Sequence changes in a minibinder against a MarR-type protein

The target was an HTH marR-type domain-containing protein from Micrococcaceae.

Target sequence: MTSSPPDAKLADDLLDAIYPLFGMLNKVRSISAGKLGILSLAEEQGKITAAAMKDKLGVSQQAISLAAKELVEMELLVRTKDPGDLRRTWFALTDSGAQKLHAERQLARAVLADVINKNLAPKQQESIRHAIDALTHISRGGHESN

Starting binder sequence: MRSAIASIKSQLSEDDAEKILEALFNDEPPEPFEKLSKKEARRVRRLFDMYFFLQPFASTDEAESILSLFV

Predicted starting complex, target first:
Amino acid sequence: MTSSPPDAKLADDLLDAIYPLFGMLNKVRSISAGKLGILSLAEEQGKITAAAMKDKLGVSQQAISLAAKELVEMELLVRTKDPGDLRRTWFALTDSGAQKLHAERQLARAVLADVINKNLAPKQQESIRHAIDALTHISRGGHESN
Amino acid sequence: MRSAIASIKSQLSEDDAEKILEALFNDEPPEPFEKLSKKEARRVRRLFDMYFFLQPFASTDEAESILSLFV
């Protein structure tokens, strides 16, 4: 009989089940993780500087500058100068950049849907629906009158 | 991200953590991993995969908060 606390074991089992799914879905990306992260930040912020990208992504200025330059060359980002400070450069998504980010999301969802449909029996799919309800309650974890 | 990697192995310097992140940022093997066991390196890869998968679906701050729950 295992003597570990039930909550700790359940959390470990959940993580062990979920982590391989993230790995599987990341393999379908058509651009590097860093480039995708930059596009996401640009969407989130509307526009963003290289310094902010560096702070958020935790890599060197050189890595940020190279990835951003490549995204501009791919026409997924556009570079503009700050009218109030000509030494500051802003990056924003182009229409193509927004479409690329959307396409990456659609691809990940399509792969997951295909795996579910091909590998899970209807009963297993219903079990996932119940798990989704539980995970939704976990995300609401601060909903206690105390 | 650097704090999440440091949580896996407290002996890593910020410079080492940055090198690991930079390799992963570029979809390259994070070499060398001399200071991480194979198990620790796998866990770093898994956390990184989760973080960058979340980027298209969550704000950066939300992704960092979610990541911290799994360290």
């Amino acid at each position: 009989m295992t003597s570990s606390p039930p909550d700790a074991k359940l959390a470990d089992d959940l993580l062990d089940a979920i982590y391989p799914l993230f790995g599987m879905l990341n393999k379908v990306r058509s651009i590097s993780a860093g480039k995708l992260g930059i596009l996401s930040l640009a969407e989130e912020q509307g526009k963003i500087t290289a310094a902010a990208m560096k702070d958020k992504l935790g890599v060197s200025q050189q890595a940020i500058s190279l990835a951003a330059k490549e995204l501009v060359e791919m026409e997924l980002l556009v570079r503009t100068k700050d009218p109030g400070d000509l030494r500051r450069t802003w990056f924003a998504l182009t229409d193509s950049g927004a479409q690329k980010l959307h396409a990456e999301r659609q691809l990940a969802r399509a792969v997951l849907a295909d795996v579910i449909n091909k590998n899970l029996a209807p009963k297993q799919q219903e079990s996932i629906r119940h798990a989704i309800d539980a995970l939704t309650h976990i995300s609401r974890g601060g909903h206690e009158s105390n | 991200m650097r704090s999440a990697i440091a949580s896996i192995k407290s002996q890593l310097s910020e410079d080492d953590a940055e090198k690991i992140l930079e390799a992963l940022f570029n979809d390259e093997p994070p070499e060398p991993f001399e200071k991480l066991s194979k198990k620790e390196a796998r866990r770093v890869r898994r956390l990184f995969d989760m973080y960058f998968f979340l980027q298209p679906f969550a704000s950066t701050d939300e992704a960092e908060s979610i990541l911290s729950l799994f360290v």

Every structure and every gain, loss or neutral effect described here was computed, not measured.

Trial 1. Glu18Gln/Phe25Gln altered the binder's second helix. Glu18 had touched target Val59 and Ser60, while Phe25 had rested against target Gly34, Leu57, Val59, Ala63, Ile64 and Ala67. The predicted effect was negative, and the starting binder remained the working design. No reliable binding pose emerged. A polar amide probably suited this nonpolar patch poorly, although the two mutations were not separated.

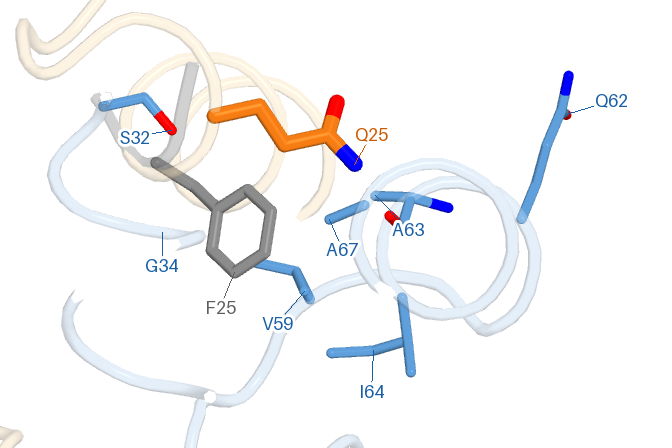
Phe25Gln is overlaid on the earlier design's pose near target Gly34, Val59, Ala63 and Ile64, with the old side chain gray, the new one orange and target residues blue. Each close-up shows one of several predicted models, with close polar atoms joined by dashes; the discussion ignores those that don't recur across predictions.

Trial 2. Thr60Ile replaced a fourth-helix residue that had touched target Leu41 and Lys56 and hydrogen-bonded to target Glu44 through both backbone and side chain. The predicted effect was neutral, so threonine stayed. Isoleucine kept the packing and the backbone bond but had no hydroxyl for the other bond, which was apparently dispensable.

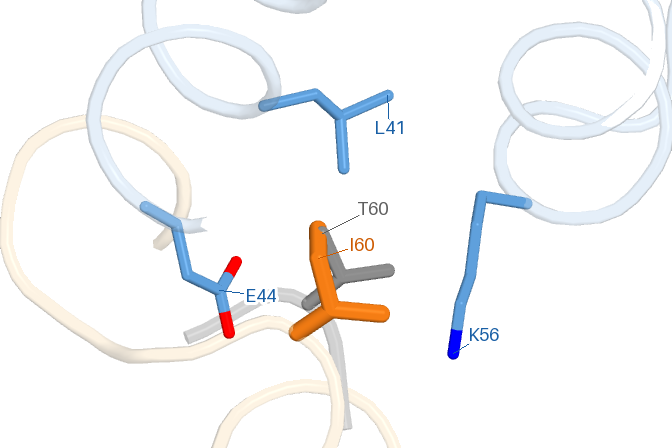
Thr60Ile is shown with target Leu41, Glu44 and Lys56.

Trial 3. Glu22Ile/Asp27Arg changed two acidic binder residues. Glu22, in the second helix, had hydrogen-bonded to target Ser60 and touched Val59 and Ala63. Asp27, in the following loop, had touched target Ser32 and formed a salt bridge with Arg29. The pair had a negative predicted effect and was dropped. The variant could not be placed confidently on the target. Setting arginine opposite arginine plausibly caused repulsion, but isoleucine's inability to bond with Ser60 may also have mattered.

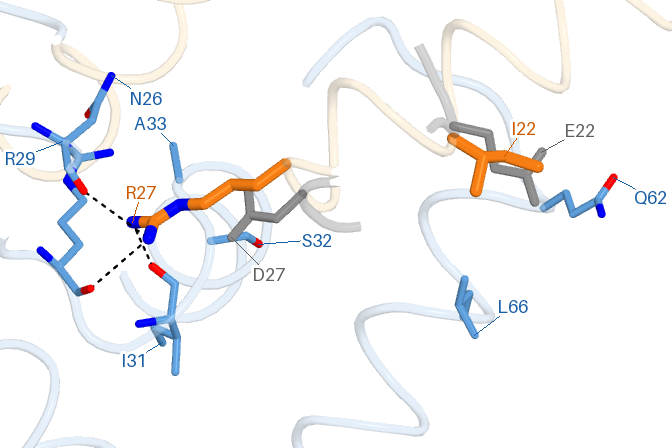
Glu22Ile/Asp27Arg is shown with target residues including Arg29, Ser32 and Gln62.

Trial 4. Arg46Asn/Pro56Leu modified the third helix, where Arg46 had leaned on target Tyr19, and Pro56 had touched target Leu36 and Arg105, bonding to the latter through its backbone. The predicted effect was positive, and both mutations entered the working design. Asn46 still met Tyr19, and Leu56 kept both interactions with Arg105. Elsewhere, binder Lys9 replaced Arg2 in bonding to the backbone of target Gly58. These contacts offered no clear explanation. Removing proline may have eased the helix, but neither mutation was tested alone.

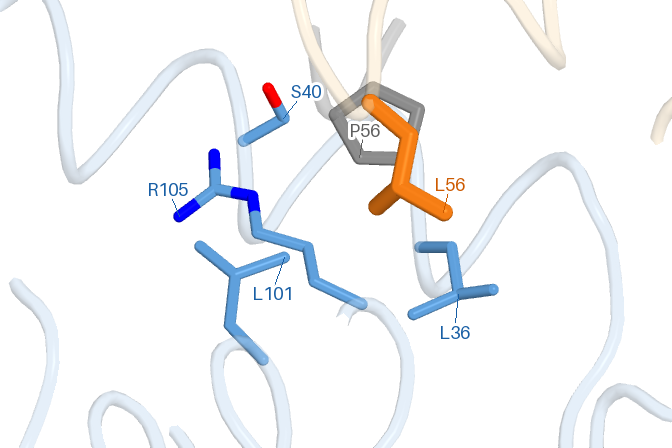
Pro56Leu is shown with target Leu36, Ser40, Leu101 and Arg105.

Trial 5. Phe52Lys/Leu56Ser exchanged third-helix residues that had contacted target Ala33 and Arg105, respectively. Here the predicted effect was negative, and neither mutation was kept. Lys52 still reached Ala33, but Ser56 only grazed target Leu36 and Arg105. Hydrogen bonds from binder Asp49 to target Asn26 and from binder Gln55 to target Ser40 also disappeared. Serine was probably too small to replace leucine, though the new charge at 52 could have contributed.

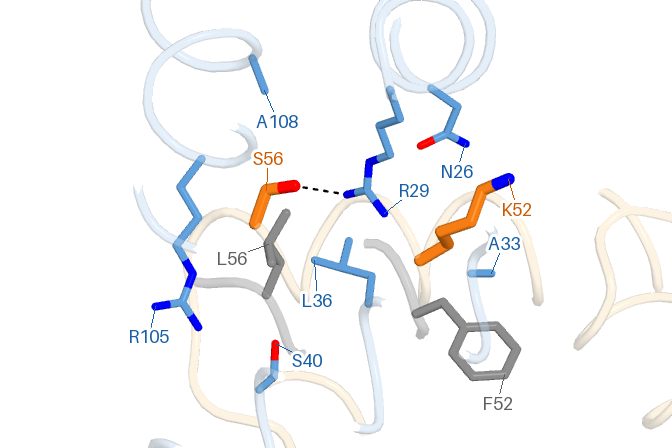
Phe52Lys/Leu56Ser is shown with target residues including Asn26, Ala33, Leu36 and Arg105.

Trial 6. Ser65Phe enlarged a fourth-helix residue that had made no lasting contact with the target. Its predicted effect proved neutral, leaving the working design unchanged. Phenylalanine found no steady partner either, suggesting that this position lay outside the interface, where extra nonpolar surface had little to offer.

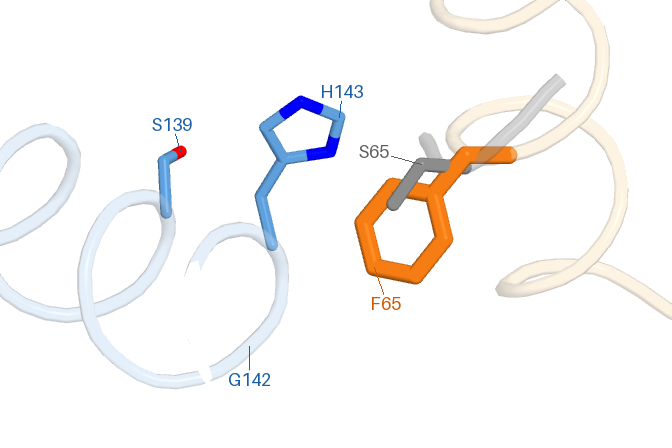
Ser65Phe is shown with target Ser139, Gly142 and His143.

Trial 7. Phe25Ser/Leu56Asp replaced the binder's ring on the nonpolar patch around target Val59, Ala63 and Ile64, together with the leucine against target Arg105. The predicted effect was strongly negative, and the pair was discarded. No dependable pose was found. Although aspartate might seem a natural partner for arginine, both mutations removed nonpolar bulk, and their combined loss of packing was the likely cause.

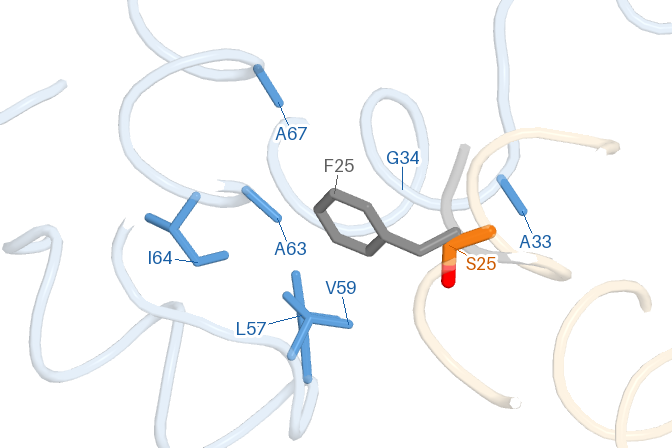
Phe25Ser is shown with target residues including Leu57, Val59, Ala63 and Ile64.

Trial 8. Lys9Leu/Met50Phe changed a loop lysine that had bonded to the backbone of target Gly58 and a third-helix methionine that had touched target Phe22. Together they had a negative predicted effect and were set aside. Phe50 reached target Ile18 as well as Phe22, but Leu9 had no steady contact, and binder Leu21 lost target Val59. Either the weakened attachment around target Gly58 and Val59 or a poorer fit of the rigid ring could have been responsible.

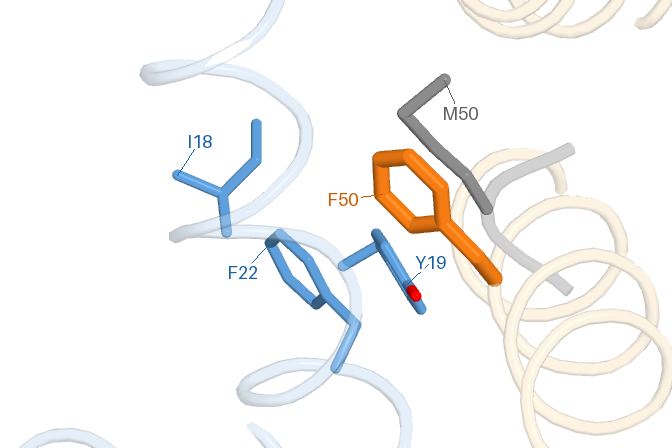
Met50Phe is shown with target Ile18, Tyr19 and Phe22.

Trial 9. Met50Arg/Tyr51Gln altered neighbors in the third helix. Met50 had lain against target Phe22, whereas Tyr51 had only brushed target Lys56. A large negative effect was predicted, so both original residues stayed. Arg50 still touched Phe22, and Gln51 had no stable partner. Farther along, binder Leu56 and Phe57 lost their packing against target Arg105, and Phe57 also lost Ala108. A charge beside the target's aromatic ring, or the loss of tyrosine's support within the binder, may have shifted the helix.

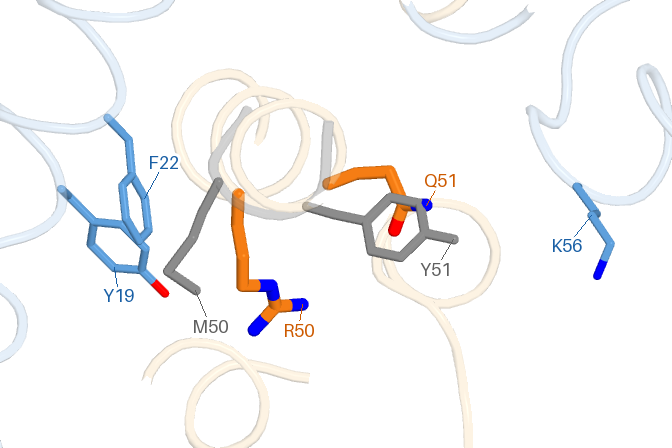
Met50Arg/Tyr51Gln is shown with target Tyr19, Phe22 and Lys56.

Trial 10. Phe25Glu/Arg43Ala replaced the ring covering the patch around target Val59 and Ala63, along with a third-helix arginine that had no consistent target contact. The predicted effect was strongly negative, and the working design stood. The model gave no trustworthy pose. Since Arg43 had not been gripping the target, the likelier cause was the cost of burying a carboxylate against nonpolar side chains.

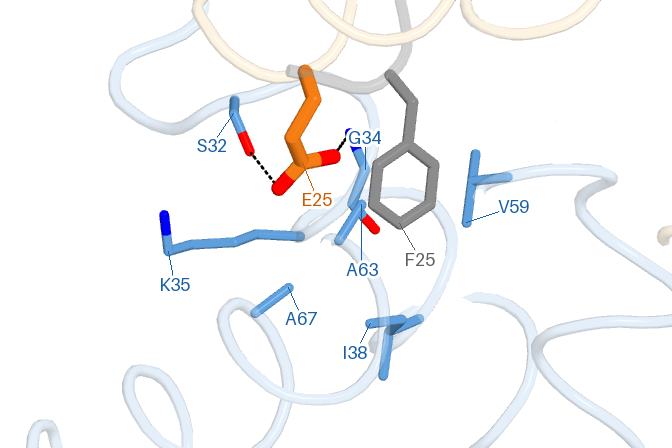
Phe25Glu is shown with target residues including Gly34, Val59, Ala63 and Ala67.

Trial 11. Phe52Val shrank a third-helix residue that had touched target Ala33. This single mutation had a large positive predicted effect and joined the working design. Val52 lay against target Asn26, while binder Phe48 took up the contact with Ala33. Binder Glu18 regained target Val59, and Arg2 again replaced Lys9 at target Gly58. The ring had probably been too bulky for this site, and a compact nonpolar side chain may have let the helix settle more comfortably.

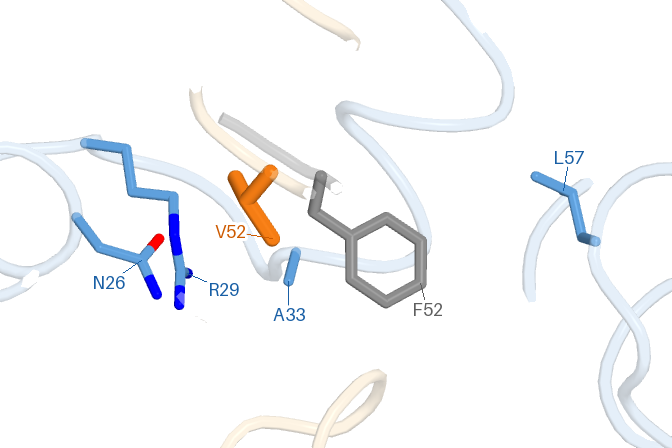
Phe52Val is shown with target Asn26, Arg29, Ala33 and Leu57.

Trial 12. Phe53Val/Leu67Val shortened a third-helix residue that had contacted target Phe22 and Leu25, and a fourth-helix residue with no steady target partner. The predicted effect was positive, and both were carried forward. Val53 kept the old contacts and added target Asn26, while Val67 remained out of steady contact. Binder Phe25 and Val52 now touched target Ala33, and Gln55 rested against target Ser40. Closer seating around Val53 seemed plausible, but an indirect contribution from Val67 could not be excluded.

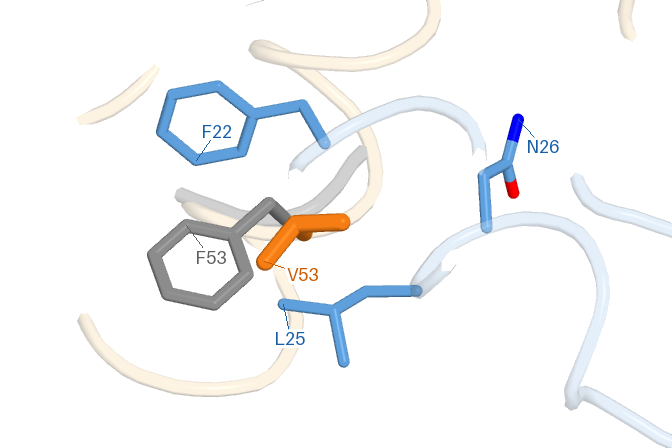
Phe53Val is shown with target Phe22, Leu25 and Asn26.

Trial 13. Leu56Tyr/Ser59Lys changed the binder leucine that by now touched target Leu36, Glu104 and Arg105, and a loop serine at the fringe of target Glu44. The predicted effect came out negative, and neither was adopted. Tyr56 kept Leu36 and Arg105 but lost Glu104. Lys59 lay against Glu44 without forming a salt bridge. Tyrosine may have fitted less well than leucine, though the contacts did not settle which mutation was responsible.

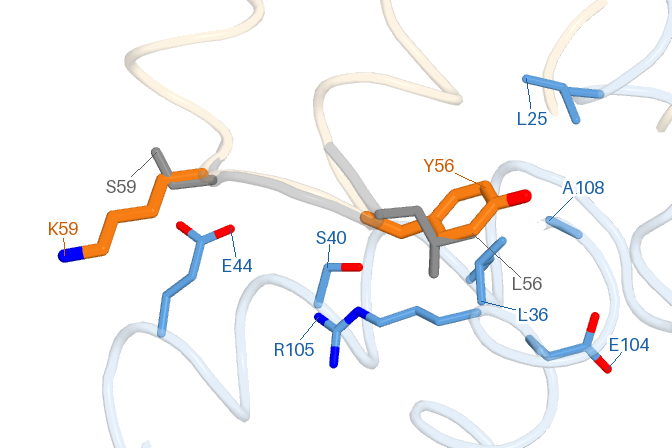
Leu56Tyr/Ser59Lys is shown with target residues including Leu36, Glu44, Glu104 and Arg105.

Trial 14. Asp49Asn/Ser59Met replaced a third-helix aspartate that had touched target Phe22, Gly23 and Asn26, hydrogen-bonding to the last, and the loop serine near target Glu44. With a negative predicted effect, the pair was rejected. Asn49 reproduced the aspartate's contacts, and Met59 scarcely reached Glu44, but binder Thr60 lost its backbone bond to Glu44. A longer residue at 59 may have disturbed the loop, or the charge at 49 may have been useful.

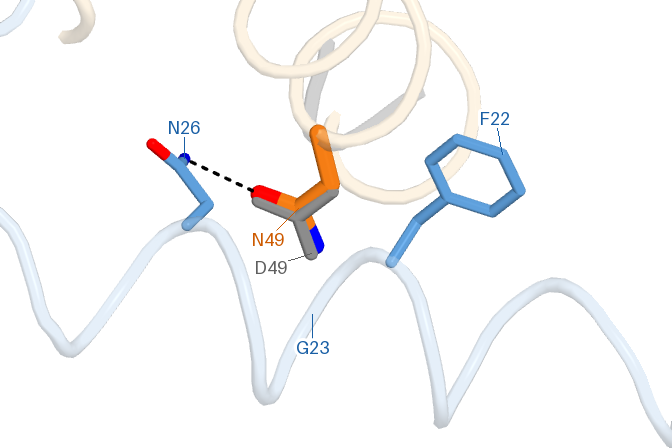
Asp49Asn is shown with target Phe22, Gly23 and Asn26.

Trial 15. Glu22Asp/Phe25Met altered the second helix. Glu22 had hydrogen-bonded to target Ser60 and touched Val59 and Ala63. Phe25 had contacted target Ala33, Gly34, Leu57 and Val59, with backbone bonds to the first two. The predicted effect was neutral, and the working design was retained. Asp22 kept the Ser60 bonds but gave up Val59 and Ala63, while Met25 lost only Leu57. Unlike the polar replacements at 25, methionine apparently supplied enough nonpolar bulk, suggesting that a ring was not essential.

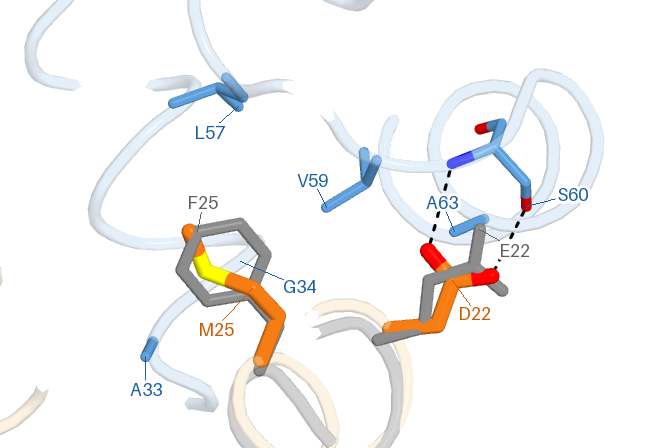
Glu22Asp/Phe25Met is shown with target residues including Gly34, Leu57, Val59 and Ser60.

Trial 16. Glu18Asp/Phe57Ala shortened the glutamate against target Val59 and Ser60 and removed a third-helix ring that had covered target Arg105, Ala108 and Arg109. The predicted effect was negative, so neither mutation was retained. Asp18 only skimmed target Gly58, Ala57 made no lasting contact, and binder Arg2 lost Gly58. Both new side chains were probably too short to reach their former partners.

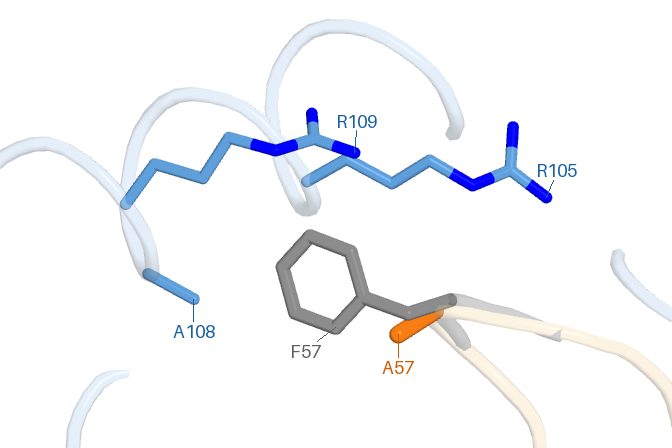
Phe57Ala is shown with target Arg105, Ala108 and Arg109.

The best design overall was the one reached in trial 12, carrying Arg46Asn/Phe52Val/Phe53Val/Pro56Leu/Leu67Val. Its interface was modelled with confidence, and the predicted effect relative to the start was strongly positive.

Final binder sequence: MRSAIASIKSQLSEDDAEKILEALFNDEPPEPFEKLSKKEARRVRNLFDMYVVLQLFASTDEAESIVSLFV

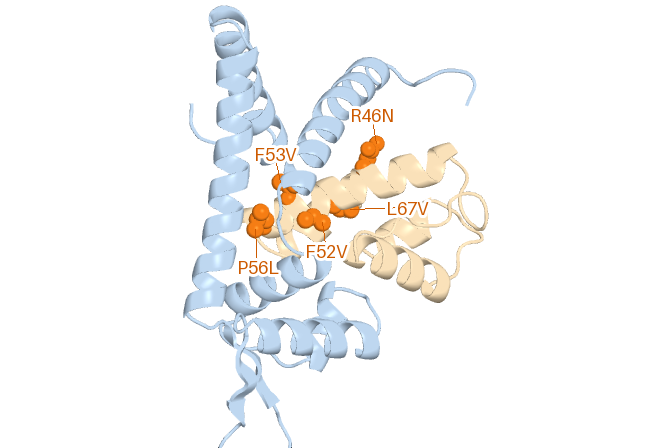
The final complex is shown with the target pale blue, the binder pale orange and the side chains that differ from the start as orange spheres.

The predictions favored a binder with large nonpolar side chains at some sites and compact ones at others. Binder position 25 called for phenylalanine or methionine against target Ala33, Gly34 and Val59. Positions 52 and 53 were best served by valine near target Phe22, Leu25, Asn26 and Ala33, with the clearest evidence at 52. Methionine at 50 suited target Tyr19 and Phe22, while leucine at 56 and phenylalanine at 57 covered the surface around target Arg105. Acidic binder residues completed the favored interface: an acid at 22 for target Ser60, Asp27 for target Arg29 and Asp49 for target Asn26.

The changes to avoid, judging mostly from paired mutations, were polar or charged residues at binder position 25, a positive charge at 27 or 50, shorter side chains at 18, 56 or 57, and longer ones at 59. Bulky rings at 52 and probably 53 were also disfavored, whereas added nonpolar surface at 60 or 65 brought no predicted benefit.